# Antibody Fv designs against a methyltransferase domain-containing protein

Target, a methyltransferase domain-containing protein from unclassified Acidobacteriota: MLTNDDKRFFDEEKSLHEEKYLAGTNPRQQSGFGRDERDWERFRRPVAAPVEKDGTFLDVGCANGLLMESVVCWAAERGHSIEPYGLDISEKLAEIARQRLPPWRDRIFIGNALLWEPPSTFDFVRTEMVYVPNRRRQEYLERLLERVVAPGGRLIVCSYGSSRPEGARAESLVEEIQDWGLPVDGIHDVVSAEHGFVITRVISVAR

Starting Fv, with the heavy chain (HC) and light chain (LC) each numbered sequentially: VH: EVQLVESGGGLVQPGGSLRLSCAASGFTIRNSYIHWVRQAPGKGLEWVAATYPSRNEITYADSVKGRFTISADTSKNTAYLQMNSLRAEDTAVYYCARGLGSGDDNKAYWGQGTLVTVSS VL: DIQMTQSPSSLSASVGDRVTITCRASQSISIFVAWYQQKPGKAPKLLIYSAATLESGVPSRFSGSRSGTDFTLTISSLQPEDFATYYCQQYYDLWTFGQGTKVEIK

Co-folded model of the target and the binder:
């Protein structure tokens, strides 16, 4: 159930992402990524690292679908066939994903990640904890593992940060997830060469 | 298992008509793109027509517009290609296919084809 | 209307050769390219979809890649059963096939 504070959180986050992403003029900007294509691959390829078998992949918070599209290619380079799906709370962003990826249009769902009931389970489920209110993060990951991730699958939790000293830091998350009793089976980082800041952290959690 | 079986091919004179059938099993054609693709002897693959029955979507290649009609009977899980005003250049093996991105498995399935010969 | 320009139209090769076939799309089509193998008298057989994803049961010597609107099928070490005609196909909007590449024994 959503409290009034929860509803405000989701309304505000949706509006913020729609304003920023719809102002973009290329697919990377419309996925919230402000760097060029070479940096996209370097900083996001670790999302595919936990994909160690063939299967289905759900991107929770898929925006315009660029990441799920990219993961298919990155997994294929390592010999894995992935069937991608997406979920986003924003109908506007989901429709952009459907227009960009017409063969997968029926695989793009609209819904609130905390409440959404999946049509099936998925072998890999990717998300970020910033998509839900802080107080609901444990419940969120536990629900995904119980109801959305297929038996033998993995939950992939991403955290992003700036390479710049003045920019936002990526959240650590690992000890928090472990303290909740959730079995972390992989950590994949990209760090900045200049400062050693974590730009991308990908945490895989076994089901 | 997904299967597509074409039938209805044969010899026909120019100006004649023929109806091809594509019987599907292992999936429901109502919510799928069903395609007809043809291949003339010694030539490449040529897309002919597509339908998505539940969306009432029908599209034709320019070479067959006005002469061919694609349809579906979802109660029989079968698609059809009605070919009228046939010409010699319509001679080909006609394949029925379920499109990539149709259904939940993102795979293409092809029938074995049925030969249509248009000759005097 | 999306055109797929496939090259070469034919090639001669020996068992063990590395073979490369290319297709160029007339517009951006993301990764929605498939590659088929066809032998005489048979339906096309899907090898690769989503530009680089290998279909189940297809040998690992087949691979696909994408650079912008340029797509490549590679056979790393040609085998006797690989002599066939190959087609690229876009499935971004409707279907369009490349003209085909006949791979013949030298």
């Amino acid at each position: 159930m959503l409290t009034n504070d929860d509803k405000r959180f989701f309304d505000e986050e949706k509006s913020l992402h729609e304003e920023k992403y719809l102002a973009g003029t290329n697919p990377r900007q419309q996925s919230g990524f402000g760097r060029d294509e070479r940096d996209w691959e370097r900083f996001r390829r670790p999302v595919a690292a936990p994909v160690e078998k063939d299967g289905t992949f759900l991107d929770v918070g898929c925006a315009n679908g660029l990441l799920m599209e990219s993961v298919v290619c990155w997994a294929a380079e390592r010999g894995h066939s992935i069937e991608p799906y997406g979920l986003d709370i924003s109908e506007k962003l989901a429709e952009i994903a459907r227009q960009r990826l017409p063969p997968w249009r029926d695989r793009i769902f609209i819904g609130n990640a905390l409440l959404w009931e999946p049509p099936s389970t998925f072998d890999f489920v990717r998300t970020e904890m910033v998509y839900v209110p802080n107080r609901r993060r444990q419940e969120y990951l536990e629900r995904l593992l119980e109801r959305v991730v297929a038996p033998g699958g993995r939950l992939i939790v991403c955290s992003y940060g700036s390479s710049r000293p003045e920019g936002a830091r990526a959240e650590s998350l690992v000890e928090e997830i472990q303290d909740w009793g959730l079995p972390v089976d992989g950590i994949h980082d990209v760090v900045s060469a200049e400062h050693g800041f974590v730009i991308t952290r990908v945490i895989s959690v076994a089901r | 298992e997904v299967q597509l079986v074409e039938s209805g091919g044969g010899l026909v004179q120019p100006g004649g008509s023929l109806r091809l059938s594509c019987a599907a099993s292992g999936f429901t054609i109502r919510n799928s793109y069903i395609h007809w693709v043809r291949q003339a002897p010694g030539k490449g693959l040529e897309w002919v027509a597509a339908t998505y029955p539940s969306r009432n979507e029908i599209t034709y290649a320019d070479s067959v517009k006005g002469r061919f009609t694609i349809s579906a009977d979802t109660s029989k899980n079968t698609a059809y290609l009605q070919m009228n005003s046939l010409r010699a250049e319509d001679t080909a093996v006609y394949y029925c296919a379920r499109g990539l991105g149709s259904g939940d498995d993102n795979k293409a399935y092809w029938g074995q084809g049925t030969l249509v010969t248009v000759s005097s | 209307d999306i055109q797929m320009t496939q090259s070469p139209s034919s090639l001669s090769a020996s068992v063990g050769d590395r073979v490369t076939i290319t297709c160029r799309a007339s517009q951006s089509i993301s990764i929605f390219v498939a590659w088929y193998q066809q032998k005489p008298g048979k339906a096309p057989k899907l090898l690769i979809y989503s530009a680089a994803t290998l279909e189940s049961g297809v040998p690992s010597r087949f691979s696909g890649s994408r650079s912008g609107t340029d797509f490549t099928l590679t056979i790393s070490s040609l085998q006797p059963e690989d002599f066939a005609t190959y087609y690229c196909q876009q499935y971004y909007d409707l279907w369009t096939f490349g003209q085909g590449t006949k791979v013949e024994i030298k």

All structures and binding effects described here are predicted by computation, not measured.

Design 1. HC D104N + LC I31Y is expected to reduce affinity sharply. In the parent sequence, LC I31 of CDR-L1 rests against target E69, V72, C73 and W104, while HC D104 of CDR-H3 only grazes target Y85 and R107. The variant cannot be placed on the target with confidence. Tyrosine may be too bulky for the space that isoleucine fills, but the effects of the two replacements cannot be separated. Neither is kept.

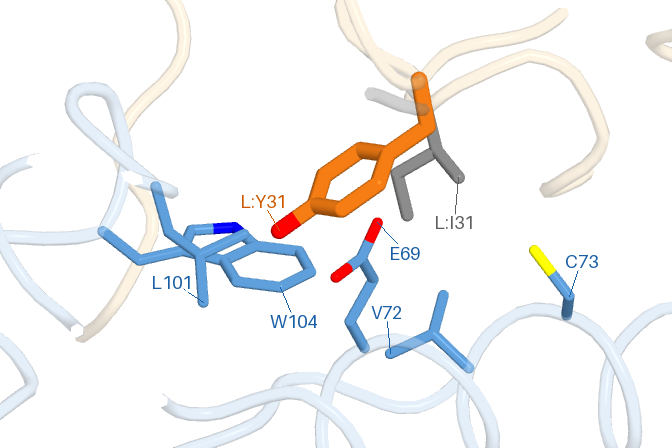
LC I31Y laid onto the parent pose, with the old side chain in gray, the new one in orange, and target E69, V72, C73, L101 and W104 in blue. Here and below, any dashes link polar atoms that lie close in one sampled model; the text counts only contacts that most of the models share.

Design 2. With LC F32L + LC L54V, predicted binding is greatly reduced, and the parent sequence stands. LC F32 in CDR-L1 ordinarily lies against a hydrophobic patch made of target L101, P103 and W104, and LC L54 in CDR-L2 hydrogen bonds through its backbone to target S81. No reliable bound structure emerges for the variant. Since valine retains the backbone groups, loss of the aromatic ring is the likelier cause, although this pair alone cannot establish that.

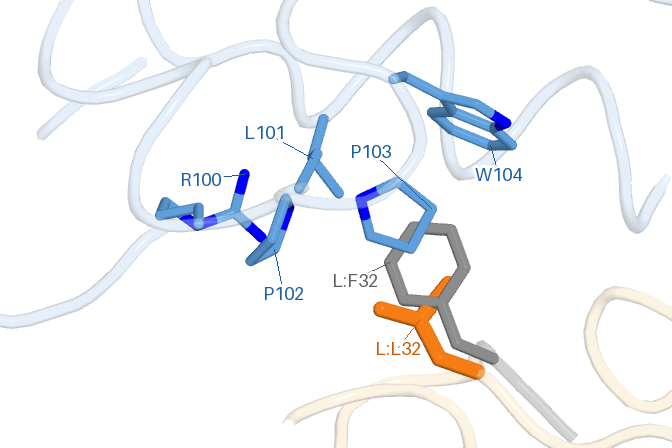
LC F32L laid onto the parent pose, beside target R100, L101, P102, P103 and W104.

Design 3. LC F32G alone is expected to reduce affinity severely. Glycine removes the whole side chain that meets target L101, P103 and W104, and the Fv no longer has a well-defined position on the target. The replacement probably leaves a hydrophobic gap and may also loosen CDR-L1. Phenylalanine stays.

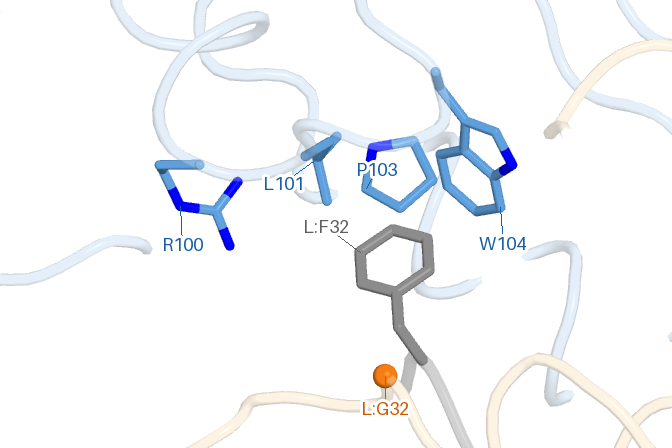
LC F32G superimposed on the parent pose, with target R100, L101, P103 and W104.

Design 4. LC A52L is expected to enhance affinity substantially. Alanine at this CDR-L2 position only just reaches target A76, whereas leucine lies against C73 and E77 on the same target helix. The longer nonpolar side chain appears to fill unused space, plausibly covering the cysteine and the methylene groups of the glutamate. This design becomes the parent sequence.

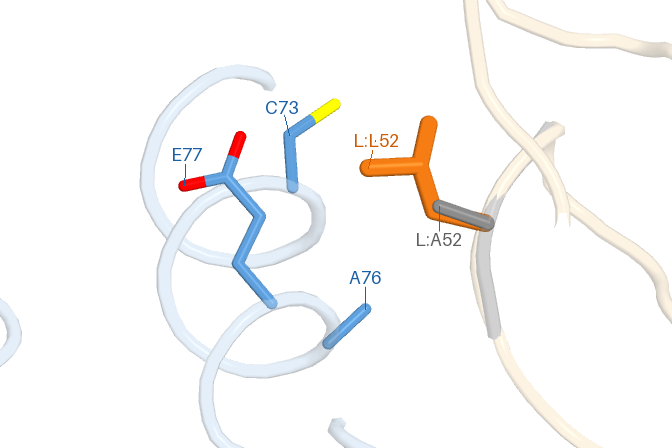
LC A52L next to target C73, A76 and E77.

Design 5. For HC D105S + LC Y92D, predicted binding is strongly reduced, and both replacements are dropped. LC Y92 in CDR-L3 sits against target P102 in the parent, and HC D105 in CDR-H3 makes marginal contact with target R107. The variant yields no dependable model of the complex. Aromatic rings pair well with proline, and a small charged aspartate would be a poor substitute, though removing a negative charge near target R107 could also contribute.

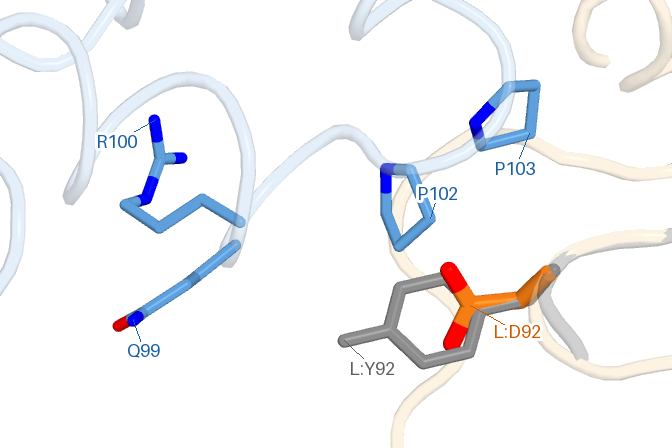
LC Y92D laid onto the parent pose, near target Q99, R100, P102 and P103.

Design 6. LC T53Y reduces predicted binding. Threonine in CDR-L2 contacts target S81; tyrosine keeps that contact, extends to target V72 and A76, and hydrogen bonds to the backbone of target V72 and I82. LC L52 also gains contact with target A76, and LC Y92 bonds to the backbone of target R100. In exchange, LC I31 loses target C73, LC L52 loses target E77, and LC L54 loses its backbone bond to target S81. The large ring seems to make its contacts by shifting its neighbors out of better positions, and it is not kept.

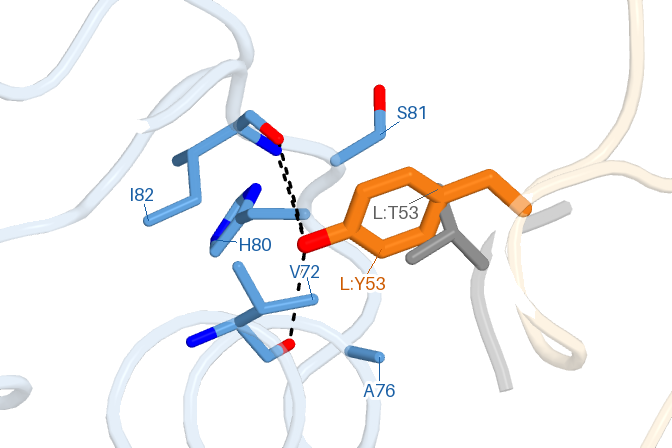
LC T53Y among target V72, A76, H80, S81 and I82.

Design 7. Predicted binding is improved by HC Y52K + HC N106S. In CDR-H2, a tyrosine that merely brushes target D106 gives way to a lysine that forms a salt bridge with it. In CDR-H3, HC N106 only skims target E83, W104 and R107 in the current parent, while serine hydrogen bonds to E83 through both backbone and side chain. The bonds from LC Y49 to target E83 and from LC L54 to target S81 disappear. Each replacement supplies a partner for a target carboxylate, so either or both may account for the gain. Both join the parent sequence.

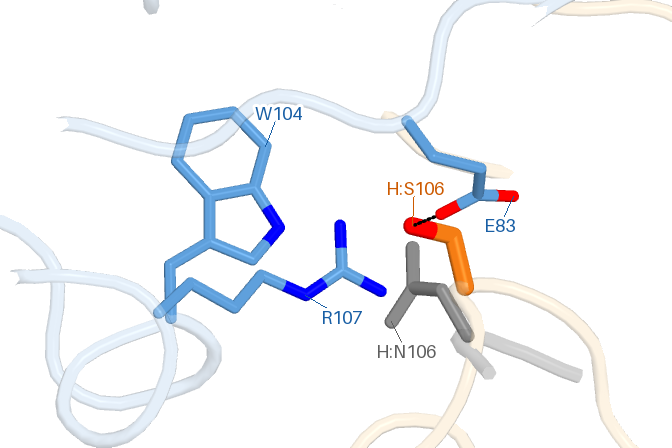
HC N106S with target E83, W104 and R107.

Design 8. LC F32E is expected to reduce affinity by a wide margin and is discarded. A carboxylate takes the place of the ring that covers target L101, P103 and W104, and no convincing bound arrangement is found. Burying a charge against these largely nonpolar side chains is probably costly, on top of the lost packing.

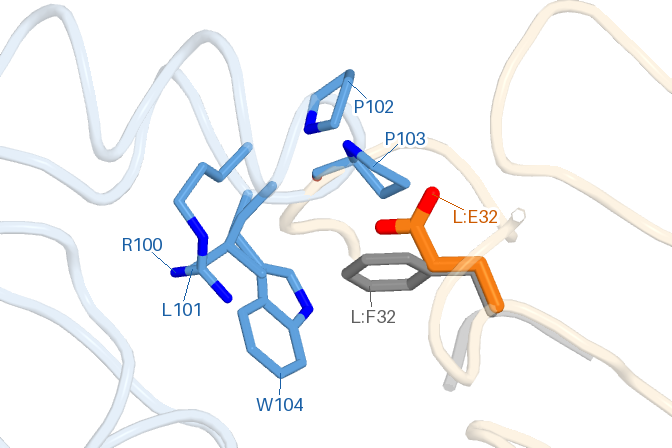
LC F32E overlaid on the parent pose, with target R100, L101, P102, P103 and W104.

Design 9. With HC N56G + HC S106A, predicted binding is reduced. HC position 56 in CDR-H2 has no stable contact with the target as either residue. At HC position 106, alanine loses serine's hydrogen bonds to target E83 and only lightly touches E83 and R107, although LC Y49 regains its own bond to that glutamate. The missing hydroxyl is the more direct explanation, but glycine could also affect the shape of CDR-H2. The parent sequence is retained.

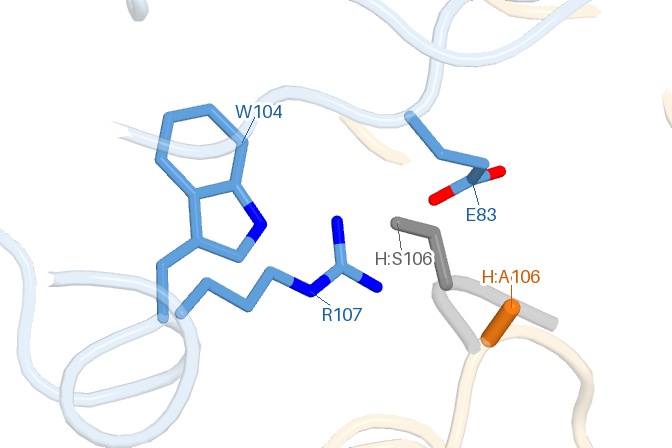
HC S106A beside target E83, W104 and R107.

Design 10. LC E55N is expected to enhance affinity and is carried forward. Neither glutamate nor asparagine at this CDR-L2 position makes a lasting contact with the target, so the contacts do not explain the gain. One possibility is weaker long-range repulsion from acidic target residues such as E77 and E83.

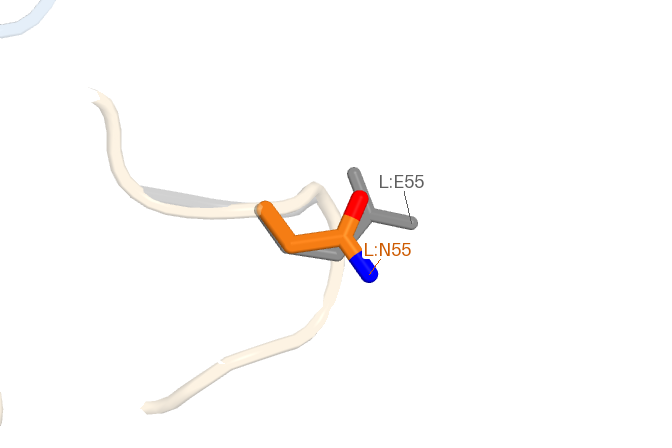
LC E55N, with no target residue close enough to be drawn.

Design 11. LC F32L, now on its own, greatly reduces predicted binding. The phenylalanine's fit against target L101, P103 and W104 gives way to an uncertain placement of the Fv, so this replacement is damaging even without LC L54V, its partner in design 2. Because leucine is also hydrophobic, the patch appears to need the size or flat face of the ring. The parent sequence keeps LC F32.

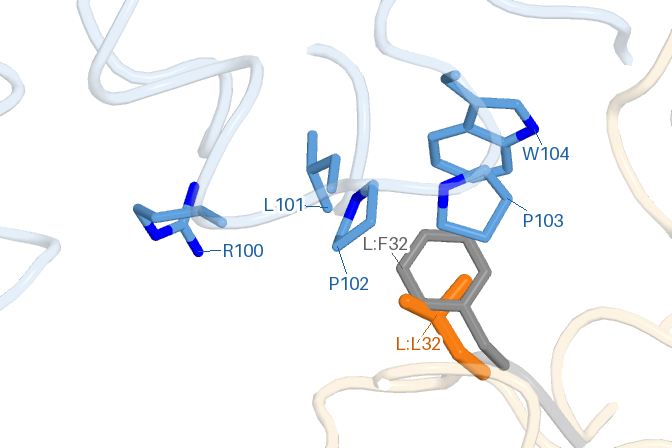
LC F32L with target R100, L101, P102, P103 and W104.

Design 12. HC Y33G + LC F32E is expected to reduce affinity drastically and is not adopted. HC Y33 in CDR-H1 has only a glancing contact with target R105, while LC F32 is again taken away from target L101, P103 and W104. The complex cannot be modelled reliably. LC F32E suffices for such a loss in design 8, so little can be learned here about HC Y33G.

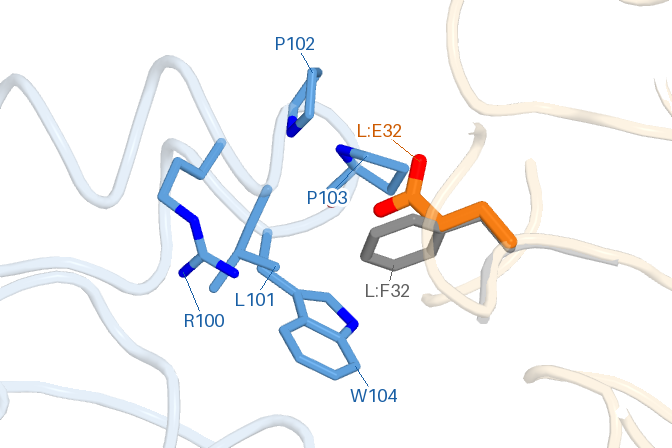
LC F32E laid onto the parent pose, alongside target R100, L101, P102, P103 and W104.

Design 13. Predicted binding is reduced with LC L52P. Leucine leans on target E77, whereas the more compact proline meets target C73 and A76. Across the interface, HC D105 gains contact with target E83, but CDR-H3 loses the backbone hydrogen bonds from HC S102 to target P103 and from HC D104 to target R107. Proline's shorter reach and constrained backbone may change how the whole Fv sits. Leucine remains in the parent sequence.

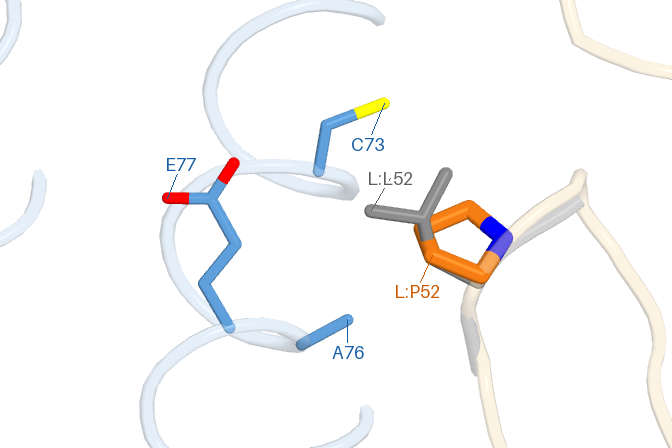
LC L52P near target C73, A76 and E77.

Design 14. HC R55E + HC D104Q leaves predicted binding essentially unchanged. HC R55 in CDR-H2 forms a salt bridge with target D106 but also lies near the positive target R105; glutamate removes both interactions and sets its own negative charge near D106. Glutamine at HC position 104 loses the backbone bond to target R107 and only grazes target E83, Y85, R107 and S120. The bond between HC S102 and target P103 also goes. The contacts do not readily explain why these losses are tolerated, though relief of the repulsion with target R105 may offset some. The parent sequence stays as it is.

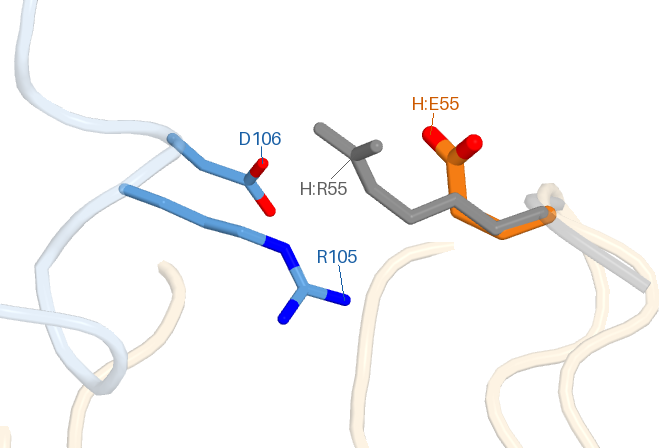
HC R55E with target R105 and D106.

Design 15. For HC S106Y + LC Y91T, predicted binding is sharply reduced. HC S106 hydrogen bonds to target E83 and R107 in the parent, while tyrosine simply rests against E83. In CDR-L3, LC Y91 lies on target P103, which threonine scarcely reaches. HC D104 also loses its bond to target R107, and LC L52 its contact with target E77. New bonds from LC Y49 to target S81 and E83, and contact between HC S102 and target D106, do not compensate. Both the disrupted polar network and the lost ring against proline may matter, and neither replacement is kept.

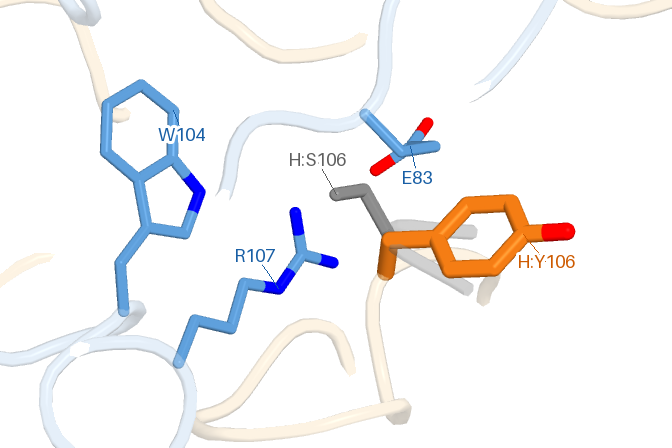
HC S106Y next to target E83, W104 and R107.

Design 16. LC L52K is expected to reduce affinity. Leucine's packing against target E77 is exchanged for a salt bridge to that residue and contact with target C73. The charges are complementary, but an exposed salt bridge may not repay the cost of desolvating and ordering a flexible lysine. Leucine is retained.

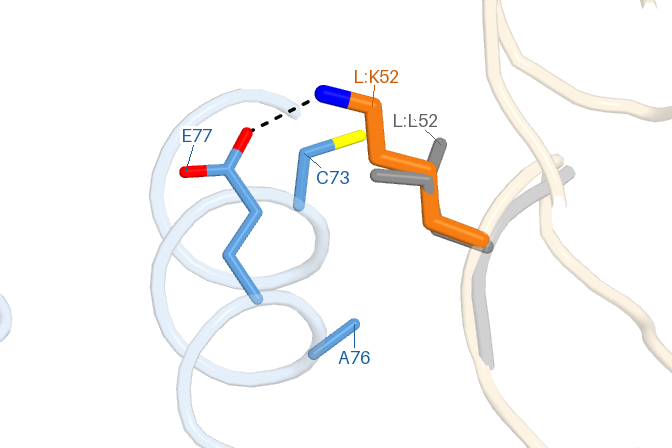
LC L52K beside target C73, A76 and E77.

The best sequence overall is that of design 10, which carries HC Y52K + HC N106S + LC A52L + LC E55N. Its predicted binding is greatly improved over the start, and its interface is modelled with confidence.

Final sequence: VH: EVQLVESGGGLVQPGGSLRLSCAASGFTIRNSYIHWVRQAPGKGLEWVAATKPSRNEITYADSVKGRFTISADTSKNTAYLQMNSLRAEDTAVYYCARGLGSGDDSKAYWGQGTLVTVSS VL: DIQMTQSPSSLSASVGDRVTITCRASQSISIFVAWYQQKPGKAPKLLIYSALTLNSGVPSRFSGSRSGTDFTLTISSLQPEDFATYYCQQYYDLWTFGQGTKVEIK

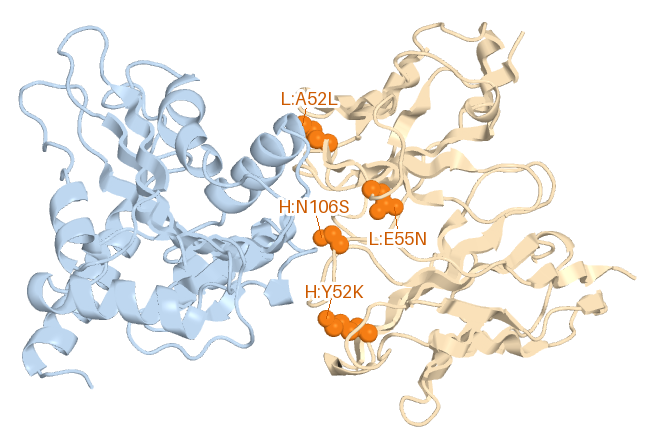
The whole final complex, with the target in pale blue, the Fv in pale orange, and side chains that differ from the start as orange spheres.

Against this target, the predictions favor a hydrophobic core supplied by the light chain. The clearest requirement is the ring of LC F32 on target L101, P103 and W104. Around it, LC I31 meets target V72, C73 and W104, and LC Y91 and Y92 cover target P103 and P102. These neighbors look worth preserving, though each is replaced only as part of a pair. Along the target helix, LC S30 bonds to target E69, and leucine is preferred at LC position 52, against target E77. Threonine suits LC position 53, next to target S81, and neutral asparagine is favored over glutamate at LC position 55.

From the heavy chain, the predictions favor polar partners for the target's charged residues. Lysine at HC position 52 pairs with target D106, and a small hydroxyl side chain at HC position 106 bonds to target E83 and R107; their benefit is seen jointly. The salt bridge from HC R55 and the backbone bonds from HC S102 to target P103 and from HC D104 to target R107 appear less critical.

The predictions argue against glycine, leucine or glutamate at LC position 32, alanine, proline or lysine at LC position 52, and a bulky tyrosine at LC position 53. An added hydrogen bond or salt bridge need not improve predicted binding when it displaces packing that already fits.